# Mutations at the interface between a nanobody and a DsrE family protein

The target was a DsrE family protein from Desulfovibrio. The site addressed by the nanobody (VHH) was a largely helical surface with adjoining loops, where small nonpolar side chains lay among charged ones.

Target sequence: MADALCLHIDANDPARLRLALKNARNYLTVVGEAPVTLLANGPAVNLFTAPNPELEAMAAELTGKGVRIELCQFALNEHKITPEQLWSCCTVVPAGMGALVEMQRKGYAYVKP

Starting nanobody sequence: QVQLVESGGGLVQAGGSLRLSCAASGFTYPPSYMAWYRQAPGKEREWVAAIVTVGGSTRYADSVKGRFTISRDNAKNTVYLQMNSLKPEDTAVYYCNVVVLDPGGDPSNYWGQGTQVTVSA

The two are predicted to dock like this:
């Protein structure tokens, strides 16, 4: 399995999410299989509640291939987002920065698109 | 070449039910995401429900939860919206939405022409 990749976004910007999703897909196309996690904290968590057919379809396809999409619980609380508002492909971690530190300890390459 | 054909709209009394269908054809790759939107007169188009092909996960707008059910028939590339306990506020043109991903993961987004649903008091 190829080297693990962490993609990190924190802005409420659909173009940033689209780029991160394309980066994940392109990496997997080249390497075949690798641990890939997209981590969202801060205002970026709002992107995962919005009706955006293209982005949700892209995200769902990638999570079907084993990509993890992780959202910071602290950010969800701050933005008053409940679990039932999230795209179904998302999972929640207690703190985004904690997940980022743990991934880097595990040897994930860190990329912020 | 790609065609989305909605059907099942009509006039119904409050408390009644309707089932909308959207038959999708002409796709080279199977749909990845199917949804229903609606637009009431003088209002913006709003999302109603969605179903994701992988895993079959469904999501609903708060205004329709518990009353509407989205489902699909993958063999026919058809998505359905079962609408129960209809209210006058559900009156709108209902649009089918389909997203297809090519092998590179690039999305193509398609919309139907809409079907009118009218709920009388």
């Amino acid at each position: 399995m190829a080297d693990a990749l962490c993609l990190h976004i924190d802005a409420n910007d659909p173009a940033r999410l689209r780029l991160a999703l394309k980066n994940a897909r392109n990496y997997l196309t080249v390497v075949g299989e690798a641990p890939v996690t997209l981590l969202a904290n801060g205002p970026a968590v709002n992107l995962f509640t919005a009706p955006n057919p293209e982005l949700e379809a892209m995200a769902a396809e990638l999570t079907g291939k084993g990509v993890r999409i992780e959202l910071c619980q602290f950010a969800l609380n701050e933005h008053k987002i409940t679990p039932e508002q999230l795209w179904s492909c998302c999972t929640v971690v207690p703190a985004g920065m904690g997940a980022l530190v743990e991934m880097q300890r595990k040897g994930y390459a860190y990329v912020k698109p | 070449q790609v065609q989305l054909v909605e059907s099942g709209g009509g006039l119904v009394q409050a408390g009644g039910s309707l089932r909308l269908s959207c038959a999708a054809s002409g796709f080279t790759y199977p749909p990845s995401y199917m949804a229903w939107y609606r637009q009431a007169p003088g209002k913006e188009r709003e999302w109603v429900a969605a179903i994701v092909t992988v895993g079959g996960s469904t999501r609903y707008a708060d205004s329709v939860k518990g009353r509407f059910t989205i489902s699909r028939d993958n063999a026919k590339n058809t998505v359905y919206l079962q609408m129960n306990s209809l209210k006058p506020e559900d009156t709108a043109v209902y649009y089918c939405n389909v997203v297809v991903l090519d092998p590179g993961g690039d999305p193509s987004n398609y919309w139907g022409q809409g079907t009118q649903v009218t709920v009388s008091a």

All structures and changes in binding were computed, not measured. Residues are numbered sequentially along each chain, not by an antibody scheme, and belong to the binder unless assigned to the target. Each variant was compared with the parent sequence, the best design up to that point.

## The central helix and neighboring loops

Versus the parent sequence, the variant with threonine in place of Val99 was predicted to be a much weaker binder. In CDR3, Val99 had rested against target Pro53, Glu54 and Ala57, whereas the variant could not be placed reliably. Threonine is nearly valine's size, so the likely cost was a hydroxyl in a nonpolar contact.

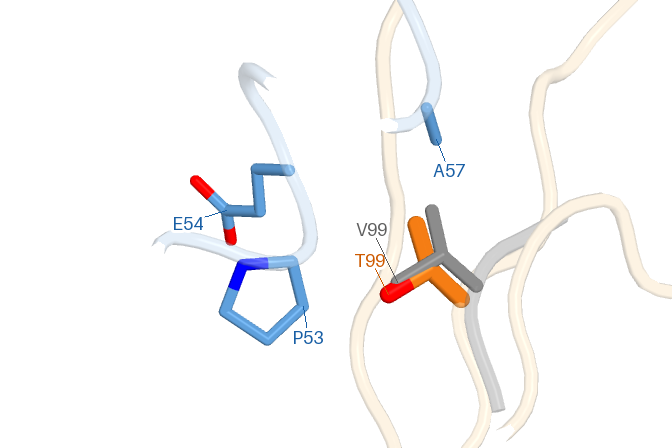
Threonine (orange) in place of Val99 (gray), with target Pro53, Glu54 and Ala57 (blue). The close-ups each come from a single predicted structure, whose polar contacts are dashed; the description keeps to bonds found in a majority of the models.

Aspartate in place of Ser32 and glutamate in place of Arg59 were evaluated together, and the prediction was strongly unfavorable. Ser32 in CDR1 had only grazed target Ala57, but Arg59 in CDR2 had formed a salt bridge with target Glu56 and lain against target Trp87. No dependable complex emerged, perhaps because the acidic helix repelled the added carboxylates.

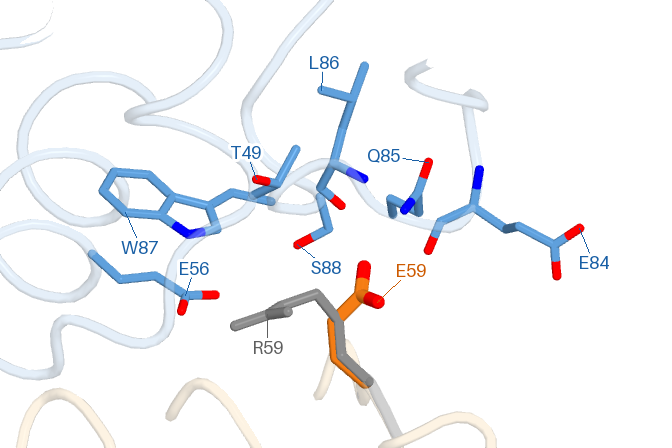
Glutamate in place of Arg59, overlaid on the parent pose near target Glu56 and Trp87.

With histidine in place of Arg59 and arginine in place of Gly104, the binder's modelled hold loosened greatly. The backbone of Gly104 in CDR3 had hydrogen-bonded to target Arg25. The variant's position was uncertain, but the shorter, mostly neutral histidine would hardly preserve the salt bridge, and the new arginine may have faced a like charge.

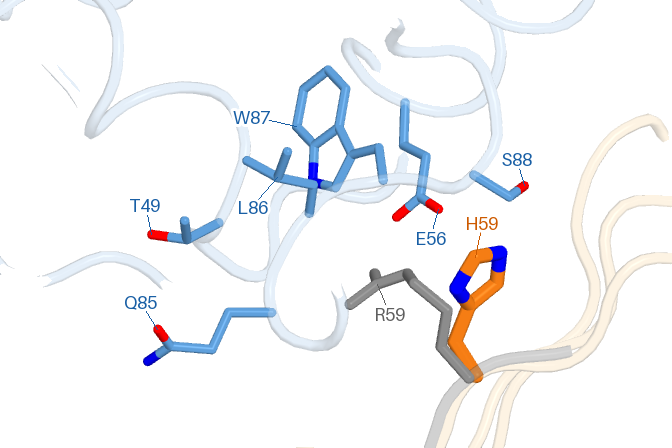
Histidine in place of Arg59, overlaid on the parent pose near target Glu56 and Trp87.

Modelling indicated that methionine in place of Val52, with histidine in place of Asn109, severely weakened the interface. Val52 in CDR2 had contacted target Ala60, and Asn109 in CDR3 had met target Glu54. Either larger replacement might have crowded the helix, although no trustworthy arrangement was available to show this.

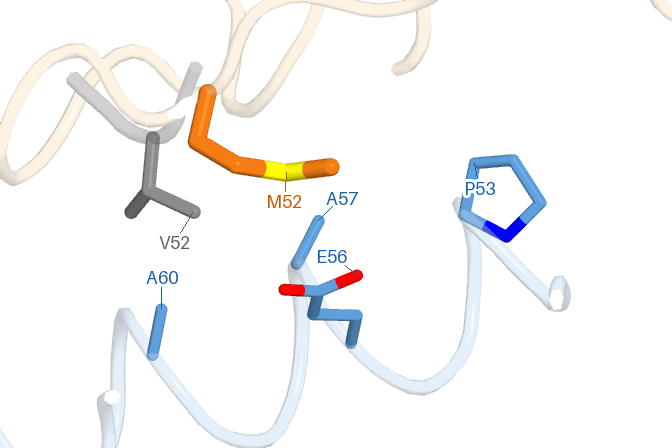
Methionine in place of Val52, with target Ala57 and Ala60.

The variant with alanine in place of Leu101 was expected to bind far more weakly than the parent sequence. This CDR3 leucine had covered target Ala57, Met58 and Glu61, and without it the binder found no clear seat. A lone methyl group presumably left too much of that patch uncovered.

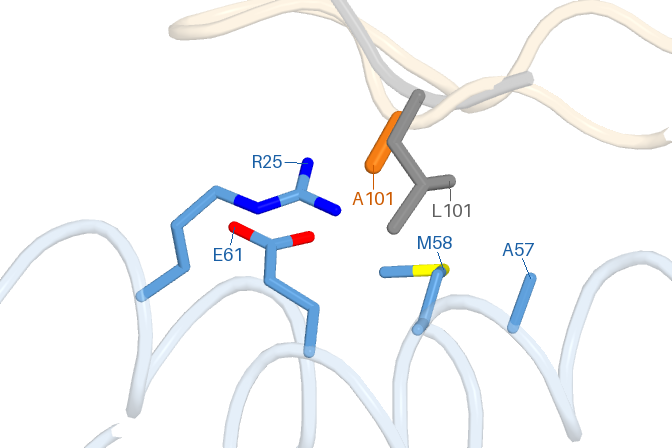
Alanine in place of Leu101, with target Ala57, Met58 and Glu61.

For isoleucine in place of Val52 and lysine in place of Arg59, the computed effect on binding was highly unfavorable. Both mutations were conservative, yet the contacts with target Ala60, Glu56 and Trp87 could no longer be assigned. Isoleucine may have been too bulky, or lysine's charge may not have substituted for arginine's flat guanidinium group.

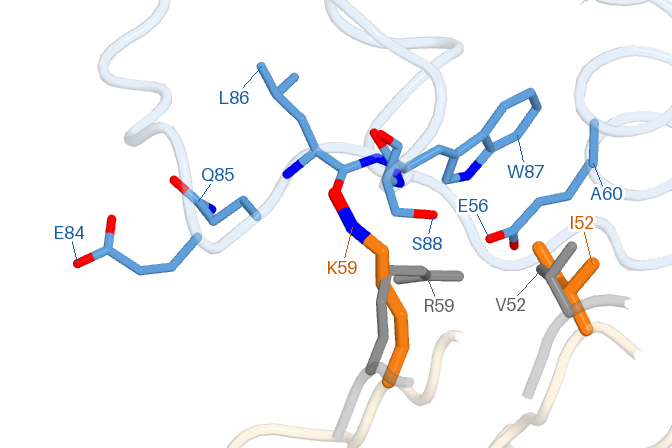
Lysine in place of Arg59 and isoleucine in place of Val52, with target Glu56, Ala60 and Trp87.

## CDR3 and the flanking binder loops

With serine in place of Gly105 and tyrosine in place of Pro107, the predicted grip slackened sharply. The Gly105 backbone had bonded to target Arg25, while Pro107 had nestled against target Glu54 and Met58. The binding geometry became indeterminate, possibly because the loop's shape depended on glycine's flexibility or proline's rigidity.

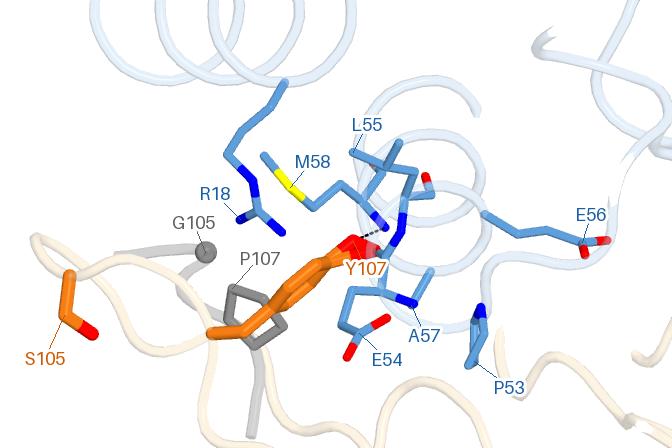
Tyrosine in place of Pro107 and serine in place of Gly105, with target Arg18, Glu54 and Met58.

According to the model, tryptophan in place of Tyr33 and tyrosine in place of Leu101 greatly weakened the interface. Tyr33 in CDR1 had lain across target Pro53, Glu56 and Ala57, sharing the last with Leu101. No convincing placement remained, suggesting too little room for one or both larger side chains.

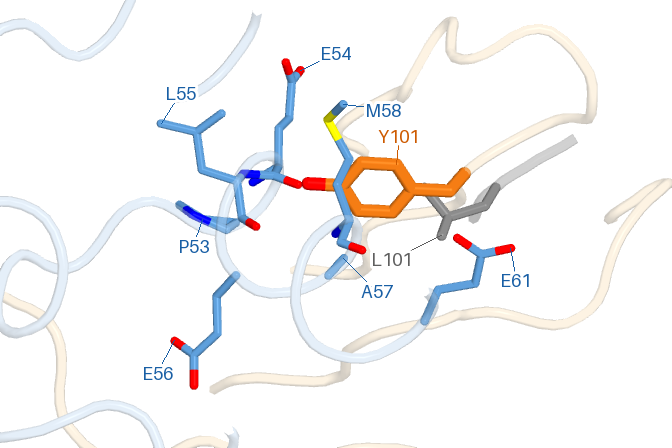
Tyrosine in place of Leu101, overlaid on the parent pose near target Ala57, Met58 and Glu61.

Relative to the parent sequence, methionine in place of Arg59 with isoleucine in place of Pro107 gave a much weaker predicted binder. Its contacts could not be established. Methionine lacks the charge to pair with target Glu56, and losing the proline ring may have relaxed the loop over target Glu54 and Met58.

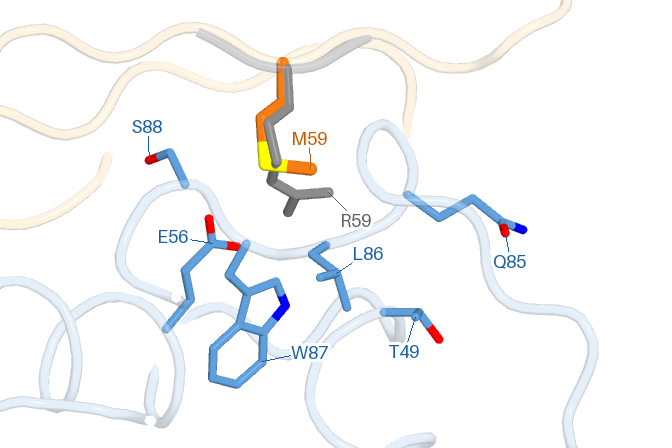
Methionine in place of Arg59, overlaid on the parent pose near target Glu56 and Trp87.

Arginine in place of both Leu101 and Gly104 was assessed next, and the prediction was very unfavorable. Although target Glu61 offered a possible partner for Arg101, no well-defined complex formed. Charge was plausibly a poor exchange for leucine's nonpolar packing, and Arg104 risked repulsion from target Arg25.

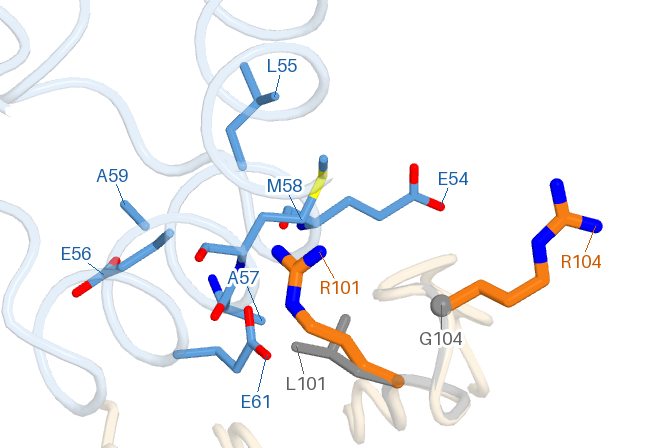
Arginine in place of Leu101 and Gly104, overlaid on the parent pose near target Ala57, Met58 and Glu61.

With isoleucine in place of Tyr33, methionine in place of Arg59 and glutamine in place of Asn97, the computed hold loosened drastically. Tyr33 and the CDR3 residue Asn97 had both contacted target Pro53. The variant had no reliable orientation, and disturbed packing there could not be separated from removal of the Arg59 salt bridge.

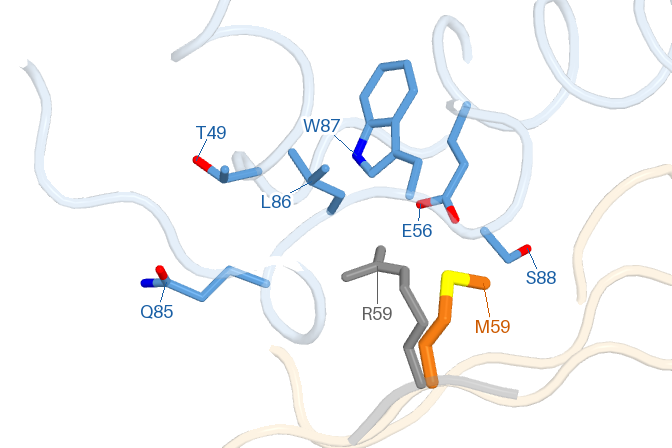
Methionine in place of Arg59, overlaid on the parent pose near target Glu56, Trp87 and Ser88.

Modelling indicated that asparagine in place of Gly104 strengthened the interface. Glycine had made a backbone hydrogen bond to target Arg25, whereas the asparagine backbone engaged both target Lys22 and Arg25. The neutral side chain may have favored a loop shape that presented the main chain to these basic residues. This variant became the parent sequence.

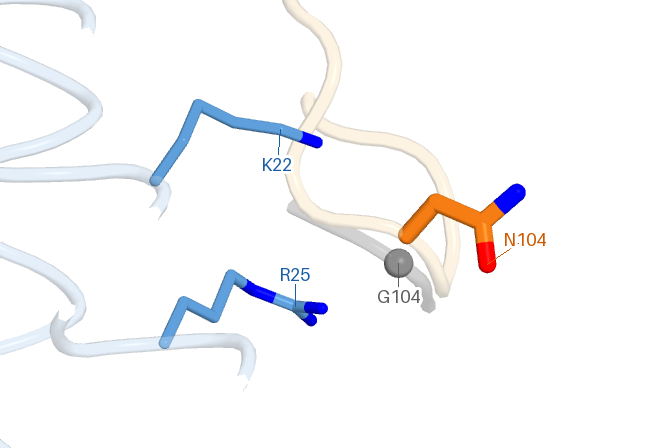
Asparagine in place of Gly104, with target Lys22 and Arg25.

Against the new parent sequence, the variant with methionine in place of Pro107 was predicted to bind far more weakly. Proline had fitted against target Glu54 and Met58, and its replacement alone left the binder's position unresolved. Nonpolar character therefore seemed insufficient without the compact, constraining ring.

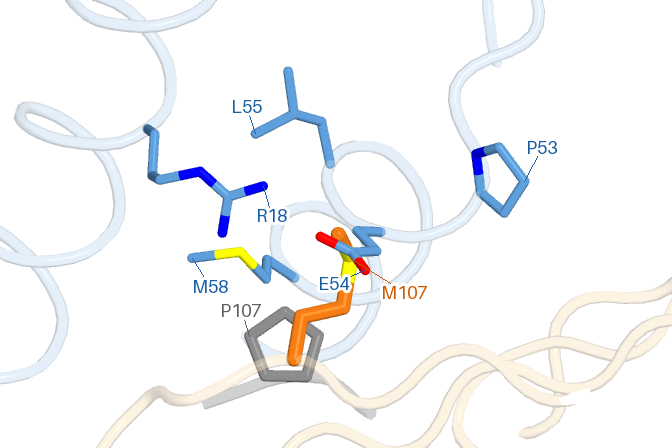
Methionine in place of Pro107, overlaid on the parent pose near target Glu54 and Met58.

Serine in place of Gly105 and glutamate in place of Asp106 were evaluated jointly, with a strongly unfavorable prediction. Gly105 had only brushed the target in this parent, whereas the Ser105 backbone bonded to target Arg25. Glu106 kept aspartate's salt bridge to target Lys22 and added one to target Arg18. Asn104 lost its bond to target Arg25, but the contacts did not readily explain so large a decline.

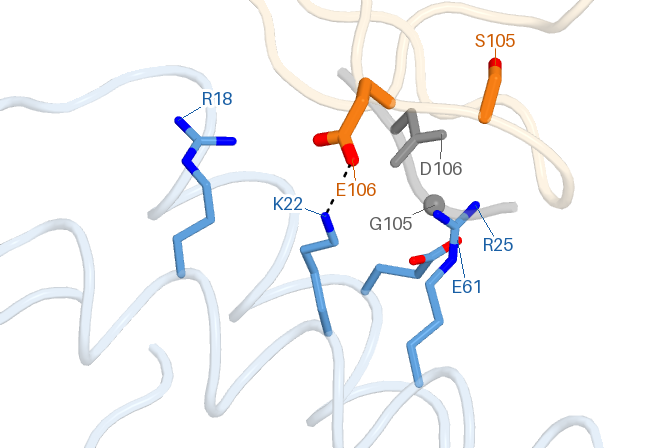
Glutamate in place of Asp106 and serine in place of Gly105, with target Arg18, Lys22 and Arg25.

## The alanine patch and the basic edge

With isoleucine in place of both Val52 and Val99, and glycine in place of Leu101, the modelled hold became far looser. The original residues had lined the target helix from Pro53 to Glu61, and the variant could not be located with confidence. Removing the leucine side chain may have sufficed, given the earlier alanine result.

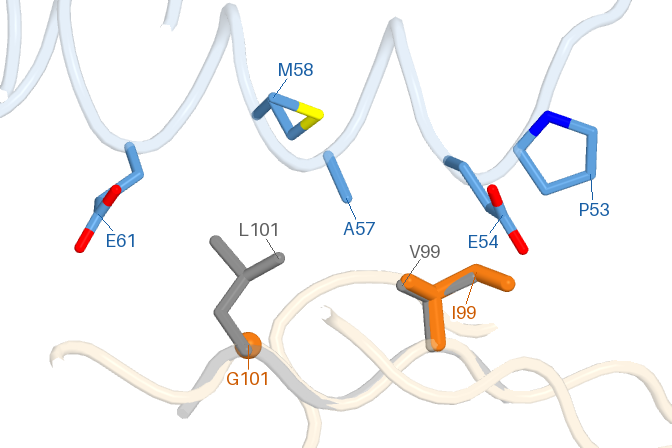
Isoleucine in place of Val99 and glycine in place of Leu101, overlaid on the parent pose near target Pro53, Ala57 and Met58.

In the model, valine in place of Ser32 with glycine in place of Ser57 reinforced the interface. Where serine had grazed target Ala57, Val32 packed against target Ala57 and Glu61, and binder Val54 gained contact with target Gly64. Position 57 in CDR2 skimmed target Ser88 both before and after. Added nonpolar packing was a plausible cause, although neither mutation was tested alone. Both were carried forward.

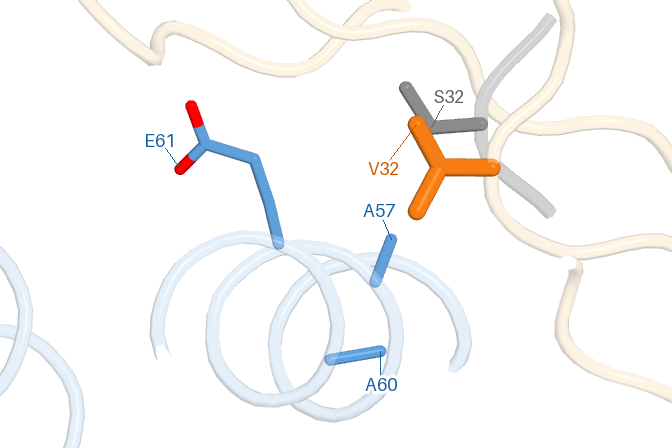
Valine in place of Ser32, with target Ala57, Ala60 and Glu61.

Compared with this parent sequence, the variant with phenylalanine in place of Asn104 and asparagine in place of Gly105 was expected to be a much weaker binder. The backbone bonds from Asn104 to target Lys22 and Arg25 gave way to a glancing contact with the latter. The Asn105 and Asp102 backbones bonded to target Arg25 instead, suggesting a rearranged loop that accommodated the new side chains poorly.

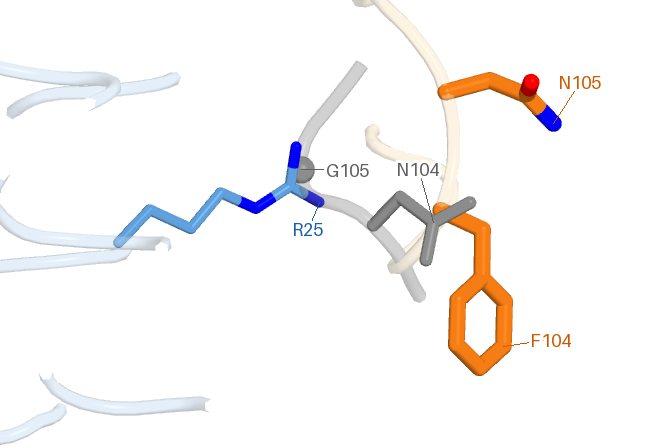
Phenylalanine in place of Asn104 and asparagine in place of Gly105, with target Arg25.

Arginine in place of Tyr33 was examined alone, and its computed effect was highly unfavorable. No credible binding mode replaced the packing on target Pro53, Glu56 and Ala57. Despite the nearby acid, this position apparently needed tyrosine's ring more than a positive charge.

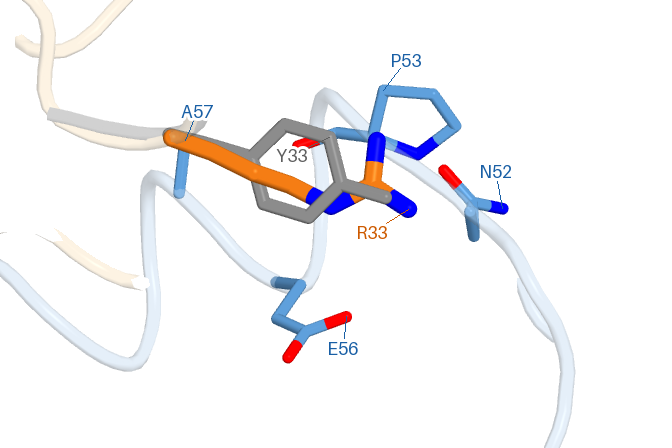
Arginine in place of Tyr33, overlaid on the parent pose near target Pro53, Glu56 and Ala57.

With serine in place of Pro30, isoleucine in place of Leu101 and glutamate in place of Asp106, the predicted hold tightened. Position 30 in CDR1 made no consistent contact in either form. Ile101 still covered target Ala57, Met58 and Glu61, and Glu106 retained the salt bridge to target Lys22. Asn104 lost its backbone bonds to target Lys22 and Arg25, while the Asp102 backbone gained one to the latter. These exchanges did not clearly account for the improvement, and all three mutations were kept.

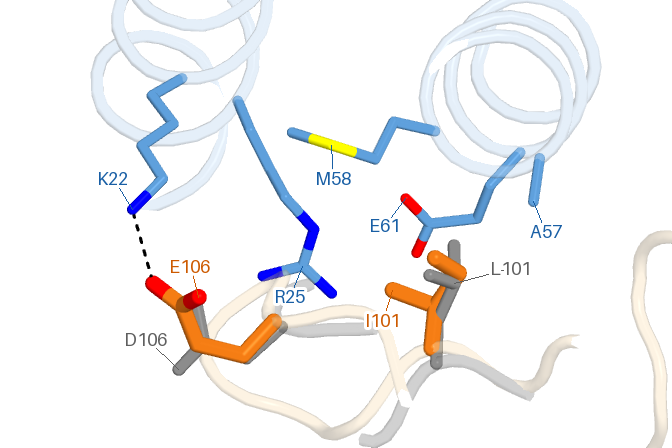
Isoleucine in place of Leu101 and glutamate in place of Asp106, with target Lys22, Arg25, Ala57, Met58 and Glu61.

## The assembled interface

That variant was the best overall, with a confidently modelled interface and far better predicted binding than the starting design. It carried Ser30, Val32, Gly57, Ile101, Asn104 and Glu106.

Final sequence: QVQLVESGGGLVQAGGSLRLSCAASGFTYSPVYMAWYRQAPGKEREWVAAIVTVGGGTRYADSVKGRFTISRDNAKNTVYLQMNSLKPEDTAVYYCNVVVIDPNGEPSNYWGQGTQVTVSA

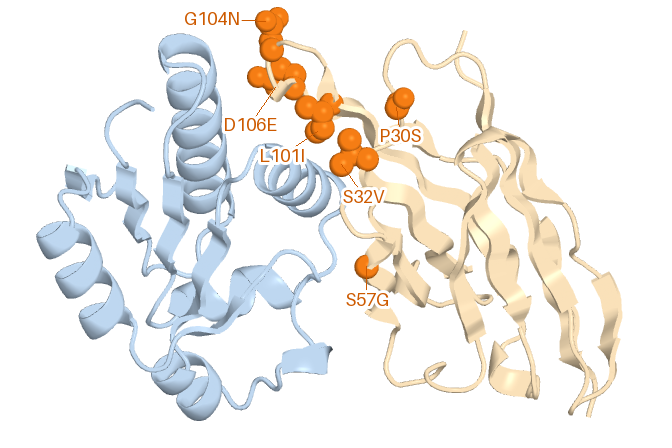
The final complex, with the target in pale blue, the binder in pale orange and side chains differing from the start as orange spheres.

The predictions favored closely fitted packing along the target helix from Pro53 to Glu61. On the binder, this meant tyrosine at 33, valine at 99, leucine or isoleucine at 101 and proline at 107, with valine at 32 a plausible addition. Val52 and Arg59, the latter pairing with target Glu56 beside target Trp87, also seemed worth keeping, although they were only changed alongside other positions.

Facing target Lys22 and Arg25, the favored CDR3 offered backbone hydrogen bonds, asparagine at 104, glycine at 105 and an acidic side chain at 106. The clearest things to avoid were a hydroxyl at 99, truncation at 101, arginine at 33 and a flexible chain at 107. Variants that put a large side chain at 104 or replaced Gly105 were also disfavored, though each carried another mutation.